# Fitting a nanobody to archaeal Rpo5

A surface that mixes arginines with tyrosines and aliphatic side chains poses a double problem. Covering its nonpolar parts releases ordered water, but covering its charged and polar groups strips away water that the binder must replace with suitable partners. The target here, the archaeal DNA-directed RNA polymerase subunit Rpo5, offered such a surface to a 125-residue nanobody. All structures and binding effects described here were predicted by computation, and none was measured.

Target sequence: MTDQKPKIQIKPSEHVLVPKHEIVGEEERRTILERYGIRPDQLPYILSSDPAAKEIGAQPGDIVKVTRRSQTAGVSIYYRYVVEG

Starting nanobody: QVQLVESGGGLVQAGGSLRLACIASGRISSTYTMAWFRQAPGKEREFVAAIKLRDGSTYYGESVKGRFTISRDNAKNTVYLQMNRLKPEDTAVYFCAAVDFKGDYALPPIMYEFWGQGTQVTVSS

In silico complex, binder last:
Amino acid sequence: MTDQKPKIQIKPSEHVLVPKHEIVGEEERRTILERYGIRPDQLPYILSSDPAAKEIGAQPGDIVKVTRRSQTAGVSIYYRYVVEG
Amino acid sequence: QVQLVESGGGLVQAGGSLRLACIASGRISSTYTMAWFRQAPGKEREFVAAIKLRDGSTYYGESVKGRFTISRDNAKNTVYLQMNRLKPEDTAVYFCAAVDFKGDYALPPIMYEFWGQGTQVTVSS
């Protein structure tokens, strides 16, 4: 008899040890790049091997939106460019 | 984790000076850029100044160039903003921010990973 963990996964802690990572869709990608007049490779990097990037299936060339929550600063949202590594 | 704590804000008359400090707790590597942003009520955060910790390169927003000076003390994990000839338009909450980034340009706020709580600067006429 095999033990299986429940299908429900525990979400990352609000204490920002594991901020939420999401792959940016095409429309949002275009909007942020045009709004700030930047190329994707001018963003700070996240490696494709980073555990958070792997969890969401991010591939080199994607933009990842990161949502950090803290008790004192509230919510911050920032963006990273996925590179091979 | 990195925490940023600002200090040095307050009330000052136009033409006066203030010096803000941002103390980083935790491990900040030399590859970080640290910056000041400000936000007046009802407005978006505006870039003020940035400094690269590795080589001390500095960048300034056009509205503060020549009046504000950003500097660093890496031994104390502290960045300073010397604000001279203050104007009522400089009234805002000033935020310290940090990002691990090697680029040679001022960065929009969407790139900064760590933020402080902010310190109020009020310039009366």

Residues are numbered sequentially along each chain, without an antibody numbering scheme. Each trial changed the nanobody and was compared with the working design, meaning the best one up to that point.

In the starting model, most contacts came from the nanobody's third binding loop, CDR3. Its Ile110, Met111 and Glu113 ran alongside the target strand bearing Tyr78, Tyr79 and Arg80, while its Phe101 and Tyr105 lay near the target's Pro44 and Gln42. From the framework, Glu44 formed a salt bridge with the target's Arg35.

## CDR3 along the target's strand

Trial 1 made the change Glu113Ile, and predicted affinity decreased. The glutamate had formed salt bridges with the target's Arg68 and Arg80, and had both touched and hydrogen-bonded to Tyr78. Isoleucine can offer neither charge nor a side-chain hydrogen bond, which probably left the arginines without a partner. The variant could not be placed reliably on the target.

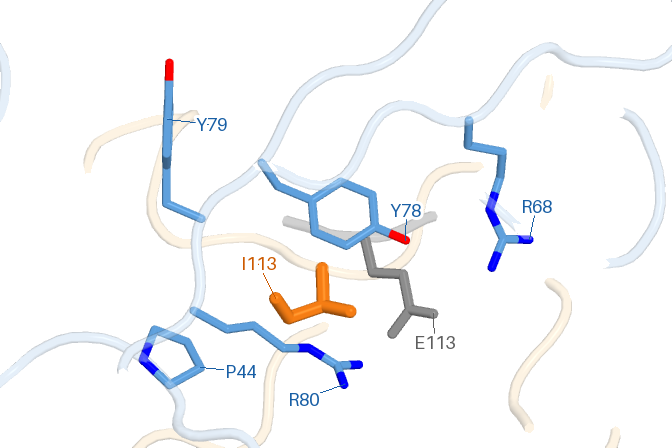
Glu113Ile near the target's Arg68, Tyr78 and Arg80, with the old side chain in gray, the new one in orange and target residues in blue. Here and below, any dashes link polar atoms that lie close in one sampled model; the text follows the consensus of the predictions, so the two can differ.

Trial 2 combined Met111Leu, Tyr112His and Phe114Ile, and predicted binding was reduced. Met111 had rested against the target's Leu43 and Pro44, with its backbone hydrogen-bonded to Arg80. Tyr112 had only grazed the target's Tyr78, and Phe114 had lain against Arg68. Branched replacements may fit poorly where a flexible methionine and a flat ring had sat, but no dependable complex emerged, and the changes could not be judged separately.

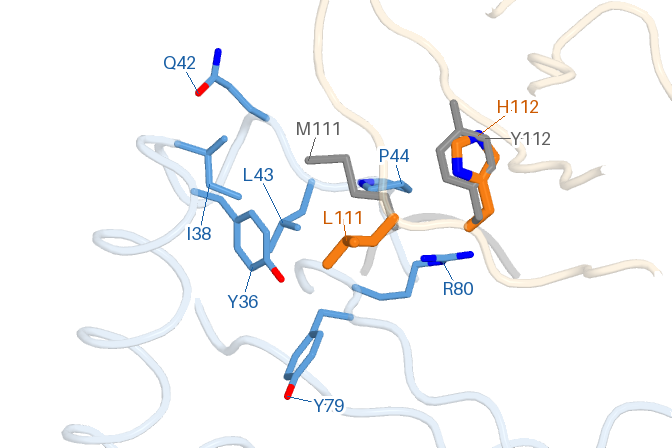
Met111Leu and Tyr112His, overlaid on the earlier design's pose, with the target's Leu43, Pro44, Tyr79 and Arg80.

In trial 3, Asp100Arg and Ile110Met were together predicted to diminish binding. Asp100 had made only glancing contact with the target's Pro44, whereas Ile110 had nestled against Tyr36 and Tyr79 and shared a backbone hydrogen bond with the latter. The binding mode became uncertain. Either the charge reversal near an arginine-rich site or the loss of isoleucine's compact shape could have been responsible.

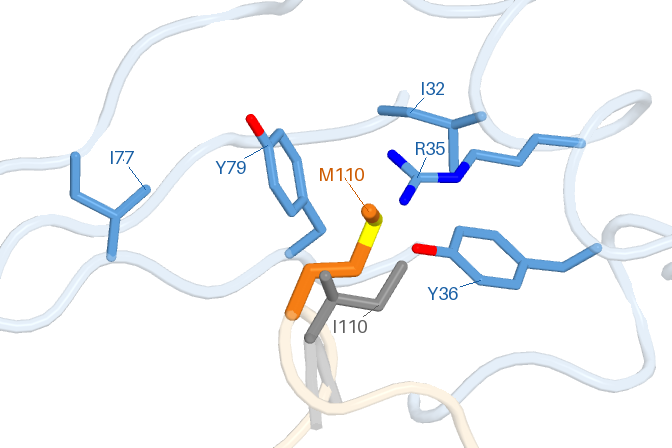
Ile110Met beside the target's Ile32, Tyr36 and Tyr79.

Met111Asn and Phe114Met, paired in trial 4, decreased predicted affinity. Asparagine put a short polar group where methionine had covered the target's nonpolar Leu43 and Pro44, and position 114 lost the ring that had met Arg68. Both were plausible costs, though the model gave no trustworthy arrangement in which to examine them.

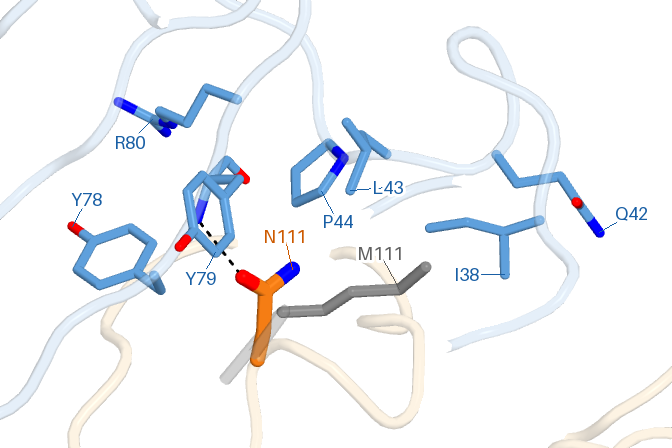
Met111Asn with the target's Leu43, Pro44 and Arg80.

Trial 5 tested Tyr112Arg alone, and predicted binding was reduced. The tyrosine had scarcely reached the target's Tyr78, so lost contacts did little to explain the result or the variant's poorly defined placement. The ring may instead have supported the shape of CDR3.

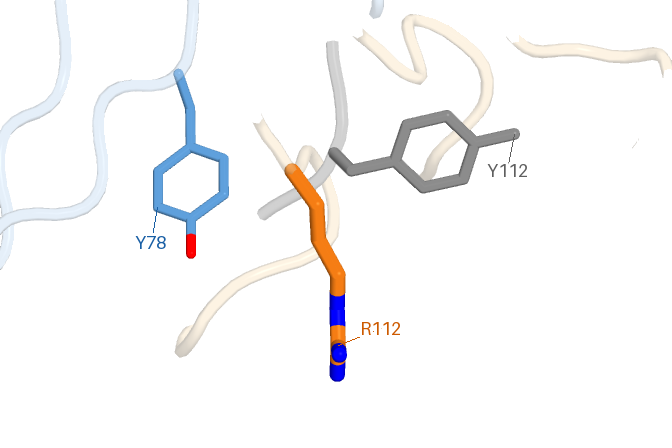
Tyr112Arg next to the target's Tyr78.

Trial 6 brought together Asp100Lys and Glu113Asp, which were predicted to diminish binding. Aspartate kept the negative charge at 113 but was one methylene shorter, perhaps too short to bridge the target's Arg68 and Arg80. Lysine also reversed the charge at position 100, on the fringe of the interface. With no convincing complex, neither explanation could be singled out.

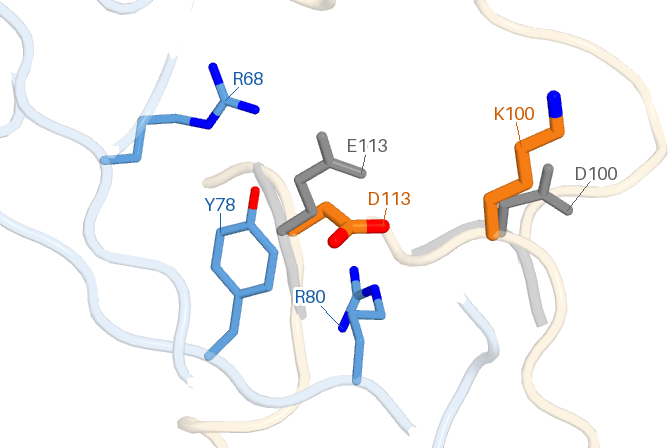
Glu113Asp and Asp100Lys, overlaid on the earlier design's pose, with the target's Arg68, Tyr78 and Arg80.

With Glu113Val in trial 7, predicted affinity decreased. Like isoleucine, valine could not reproduce the salt bridges to the target's arginines or the hydrogen bond to Tyr78, and the nanobody found no well-defined position. A smaller nonpolar residue apparently left the same polar needs unmet.

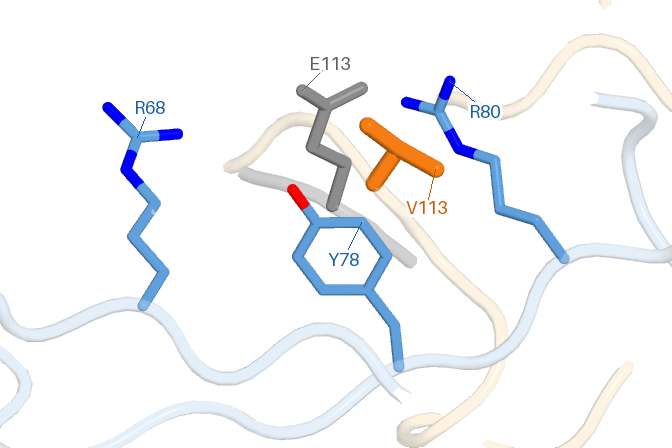
Glu113Val facing the target's Arg68, Tyr78 and Arg80.

## CDR3 around the target's Gln42 and Pro44

Trial 8 introduced Phe101Asn, Ile110Val and Phe114Ile, and predicted binding was reduced. The replaced residues had covered the target's Pro44, its Tyr36 and Tyr79, and its Arg68, respectively. Every replacement was smaller, so a loss of buried surface was a reasonable guess, although the modelled complex was too uncertain to confirm it.

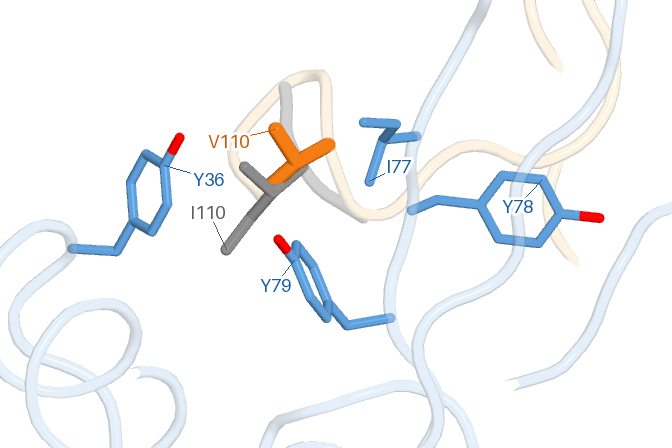
Ile110Val beside the target's Tyr36, Tyr78 and Tyr79.

In trial 9, Phe101Tyr was predicted to boost binding greatly. The ring stayed against the target's Pro44, and the added hydroxyl made a hydrogen bond to the backbone of Gln42. Elsewhere in the nanobody, Tyr105 gained contact with the target's Ile38, and Val99 lost contact with Pro44. The benefit probably came from satisfying a backbone polar group while keeping the favorable pairing of an aromatic ring with proline. This variant became the working design.

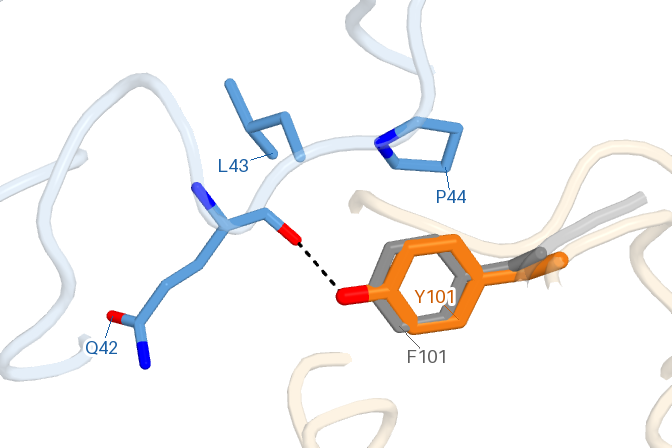
Phe101Tyr with the target's Gln42, Leu43 and Pro44.

Trial 10 combined Tyr105His, Pro109Arg and Glu113Asp, and predicted affinity decreased sharply. Tyr105 had touched the target's Ile38, Pro109 had leaned on Tyr36, and Glu113 had engaged Arg68, Tyr78 and Arg80. Removing proline may have loosened the loop, and the shorter acid may have fallen short of its partners. No reliable binding geometry remained to distinguish these possibilities.

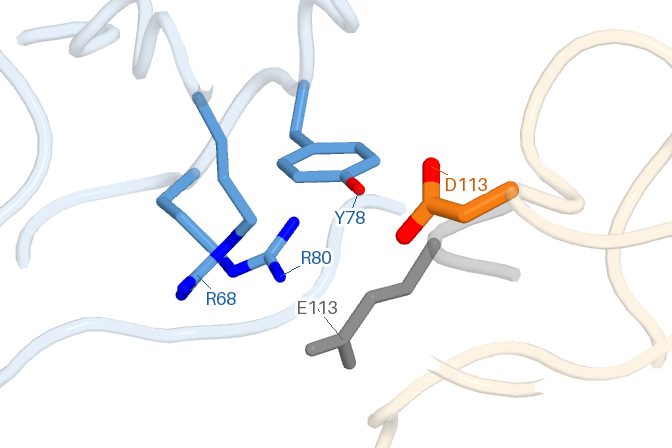
Glu113Asp near the target's Arg68, Tyr78 and Arg80.

## The loop periphery and the strand contacts

Trial 11 made Thr33Asp in CDR1, with Lys102Arg and Asp104Gly in CDR3, and predicted binding was improved. None of these positions touched the target consistently, before or after. The backbone of the nanobody's Trp115 gained a hydrogen bond to the target's Thr72, while Tyr105 lost its contact with Ile38. An indirect adjustment of the loops was possible, but the contacts did not reveal which change mattered. All three were carried into the working design.

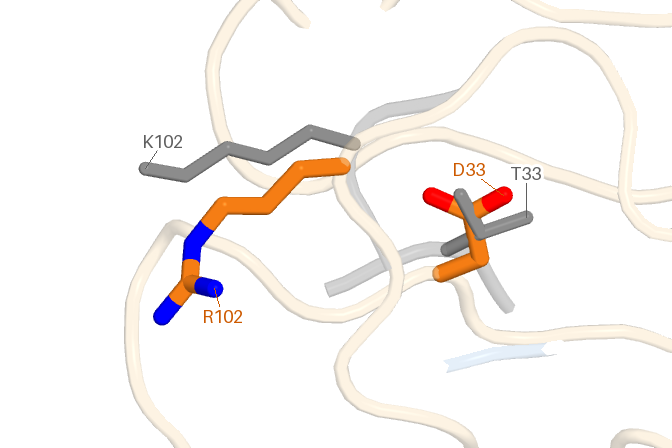
Thr33Asp and Lys102Arg, with no target residue close enough to be drawn.

Ile110Phe, tested in trial 12, was predicted to diminish binding greatly. In the working design, isoleucine had contacted the target's Ile32, Tyr36 and Tyr79. Phenylalanine kept these contacts and the backbone bond to Tyr79, and also reached Ile38 and Leu43. The nanobody's Val99 regained contact with Pro44, but its Met111 lost the backbone hydrogen bond to Arg80. The bulky ring may have nudged the loop out of alignment with the strand, so touching more of the target did not amount to a better fit.

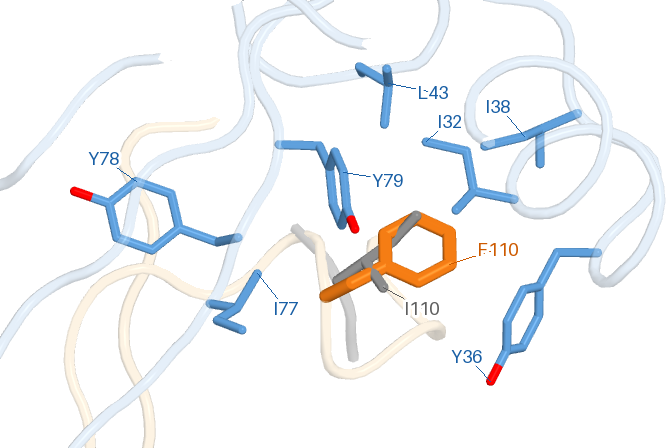
Ile110Phe among the target's Ile32, Tyr36, Ile38, Leu43 and Tyr79.

Trial 13 made the change Glu113Phe, and predicted affinity decreased steeply. Glutamate had lain against the target's Arg68 and Tyr78 while forming salt bridges with Arg68 and Arg80. An aromatic ring can stack with arginine or tyrosine, but it cannot balance their combined positive charge. That probably explained why this variant, too, lacked a credible placement.

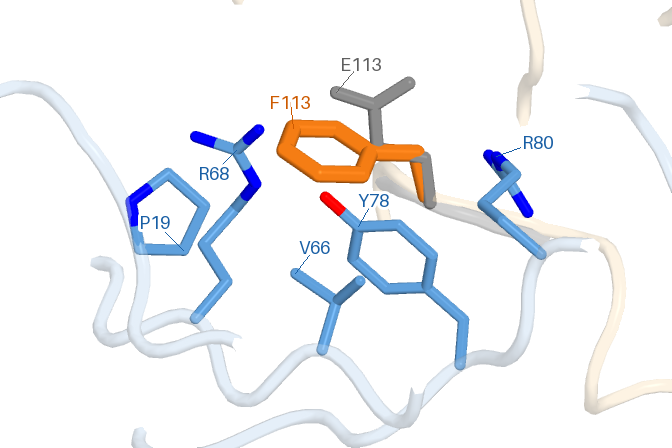
Glu113Phe, overlaid on the earlier design's pose, with the target's Val66, Arg68, Tyr78 and Arg80.

When trial 14 paired Ile110Thr with Glu113Asp, predicted binding was greatly reduced. Threonine kept isoleucine's branching but brought a hydroxyl to the patch formed by the target's Ile32, Tyr36 and Tyr79, while aspartate shortened the reach toward the arginines. The complex was not modelled with confidence. Since Glu113Asp was always accompanied by other changes, its own cost remained unknown.

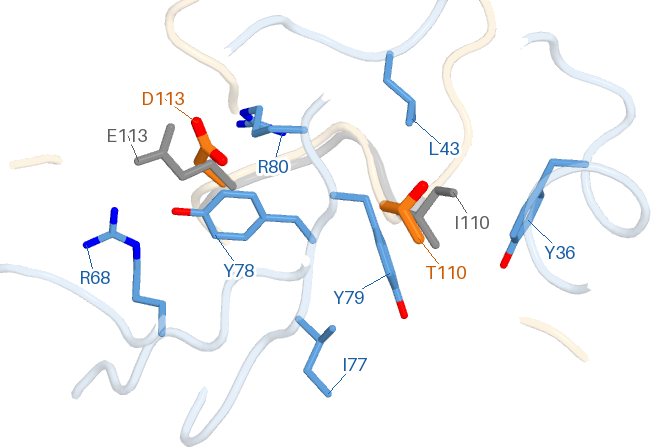
Ile110Thr and Glu113Asp, overlaid on the earlier design's pose, with the target's Tyr36, Arg68, Tyr79 and Arg80.

Trial 15 combined Thr31Ser in CDR1 with Tyr105Phe in CDR3, and predicted affinity increased. Neither position made a lasting contact with the target in either form, although the framework's Gln3 gained a hydrogen bond to the target's Gln71. The contacts offered no direct explanation, and neither change could be credited alone. Both joined the working design.

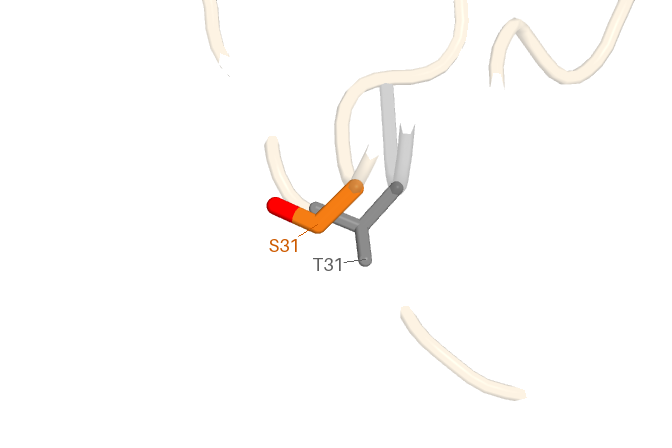
Thr31Ser, with no target residue near enough to be shown.

In trial 16, Tyr101Phe, Ile110Met and Phe114Thr were predicted to diminish binding markedly. Position 101 lost the hydroxyl that had bonded to the backbone of the target's Gln42. Position 110 exchanged a branched side chain for a flexible one, and position 114 gave up the ring against Arg68. The result was consistent with trial 9, but the binding mode was unresolved and any of the changes could have contributed.

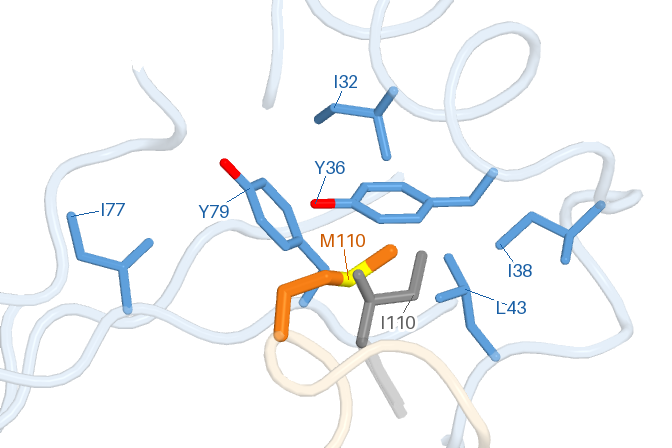
Ile110Met among the target's Ile32, Tyr36, Leu43 and Tyr79.

## The interface as a whole

The best design overall came from trial 15 and carried Thr31Ser, Thr33Asp, Phe101Tyr, Lys102Arg, Asp104Gly and Tyr105Phe. Its predicted binding was greatly improved over the start, and its interface was modelled with confidence.

Final nanobody: QVQLVESGGGLVQAGGSLRLACIASGRISSSYDMAWFRQAPGKEREFVAAIKLRDGSTYYGESVKGRFTISRDNAKNTVYLQMNRLKPEDTAVYFCAAVDYRGGFALPPIMYEFWGQGTQVTVSS

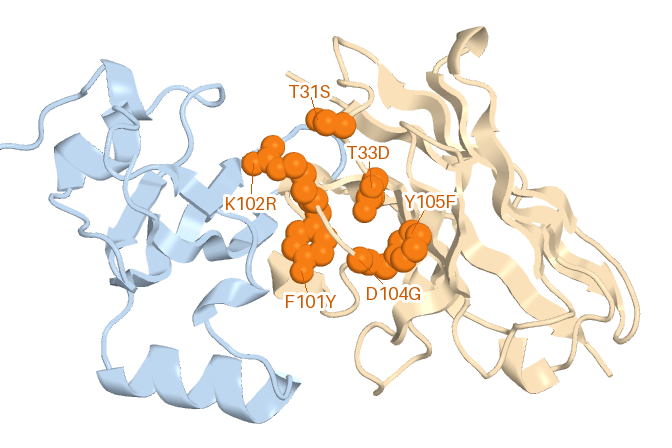
The whole final complex, with the target in pale blue, the nanobody in pale orange and the side chains that differ from the start as orange spheres.

The predictions favored a CDR3 that met each part of this site with matching chemistry. At nanobody position 101 they favored tyrosine, which covered the target's Pro44 and bonded to the Gln42 backbone. At 113 they favored glutamate, charged and long enough to reach Arg68 and Arg80. At 110 they favored isoleucine, which fitted against Ile32, Tyr36 and Tyr79 while the backbone at 110 and 111 bonded to the target's strand.

On less direct evidence, they favored keeping the nanobody's Met111 over the target's Leu43 and Pro44, Phe114 against Arg68, and Pro108 and Pro109 against Tyr36. Framework contacts completed the modelled interface, with Glu44 meeting the target's Arg35, and Gln3, Trp115 and Gln117 lying around its Gln71 and Thr72.

The predictions argued against nonpolar residues at 113, a bulky ring at 110 and arginine at 112. Combinations that shortened the acid at 113 or put a positive charge at 100 or 109 also fared poorly. Apart from Phe101Tyr, the predicted gains came from loop positions without steady target contacts, which left the core of the interface in place.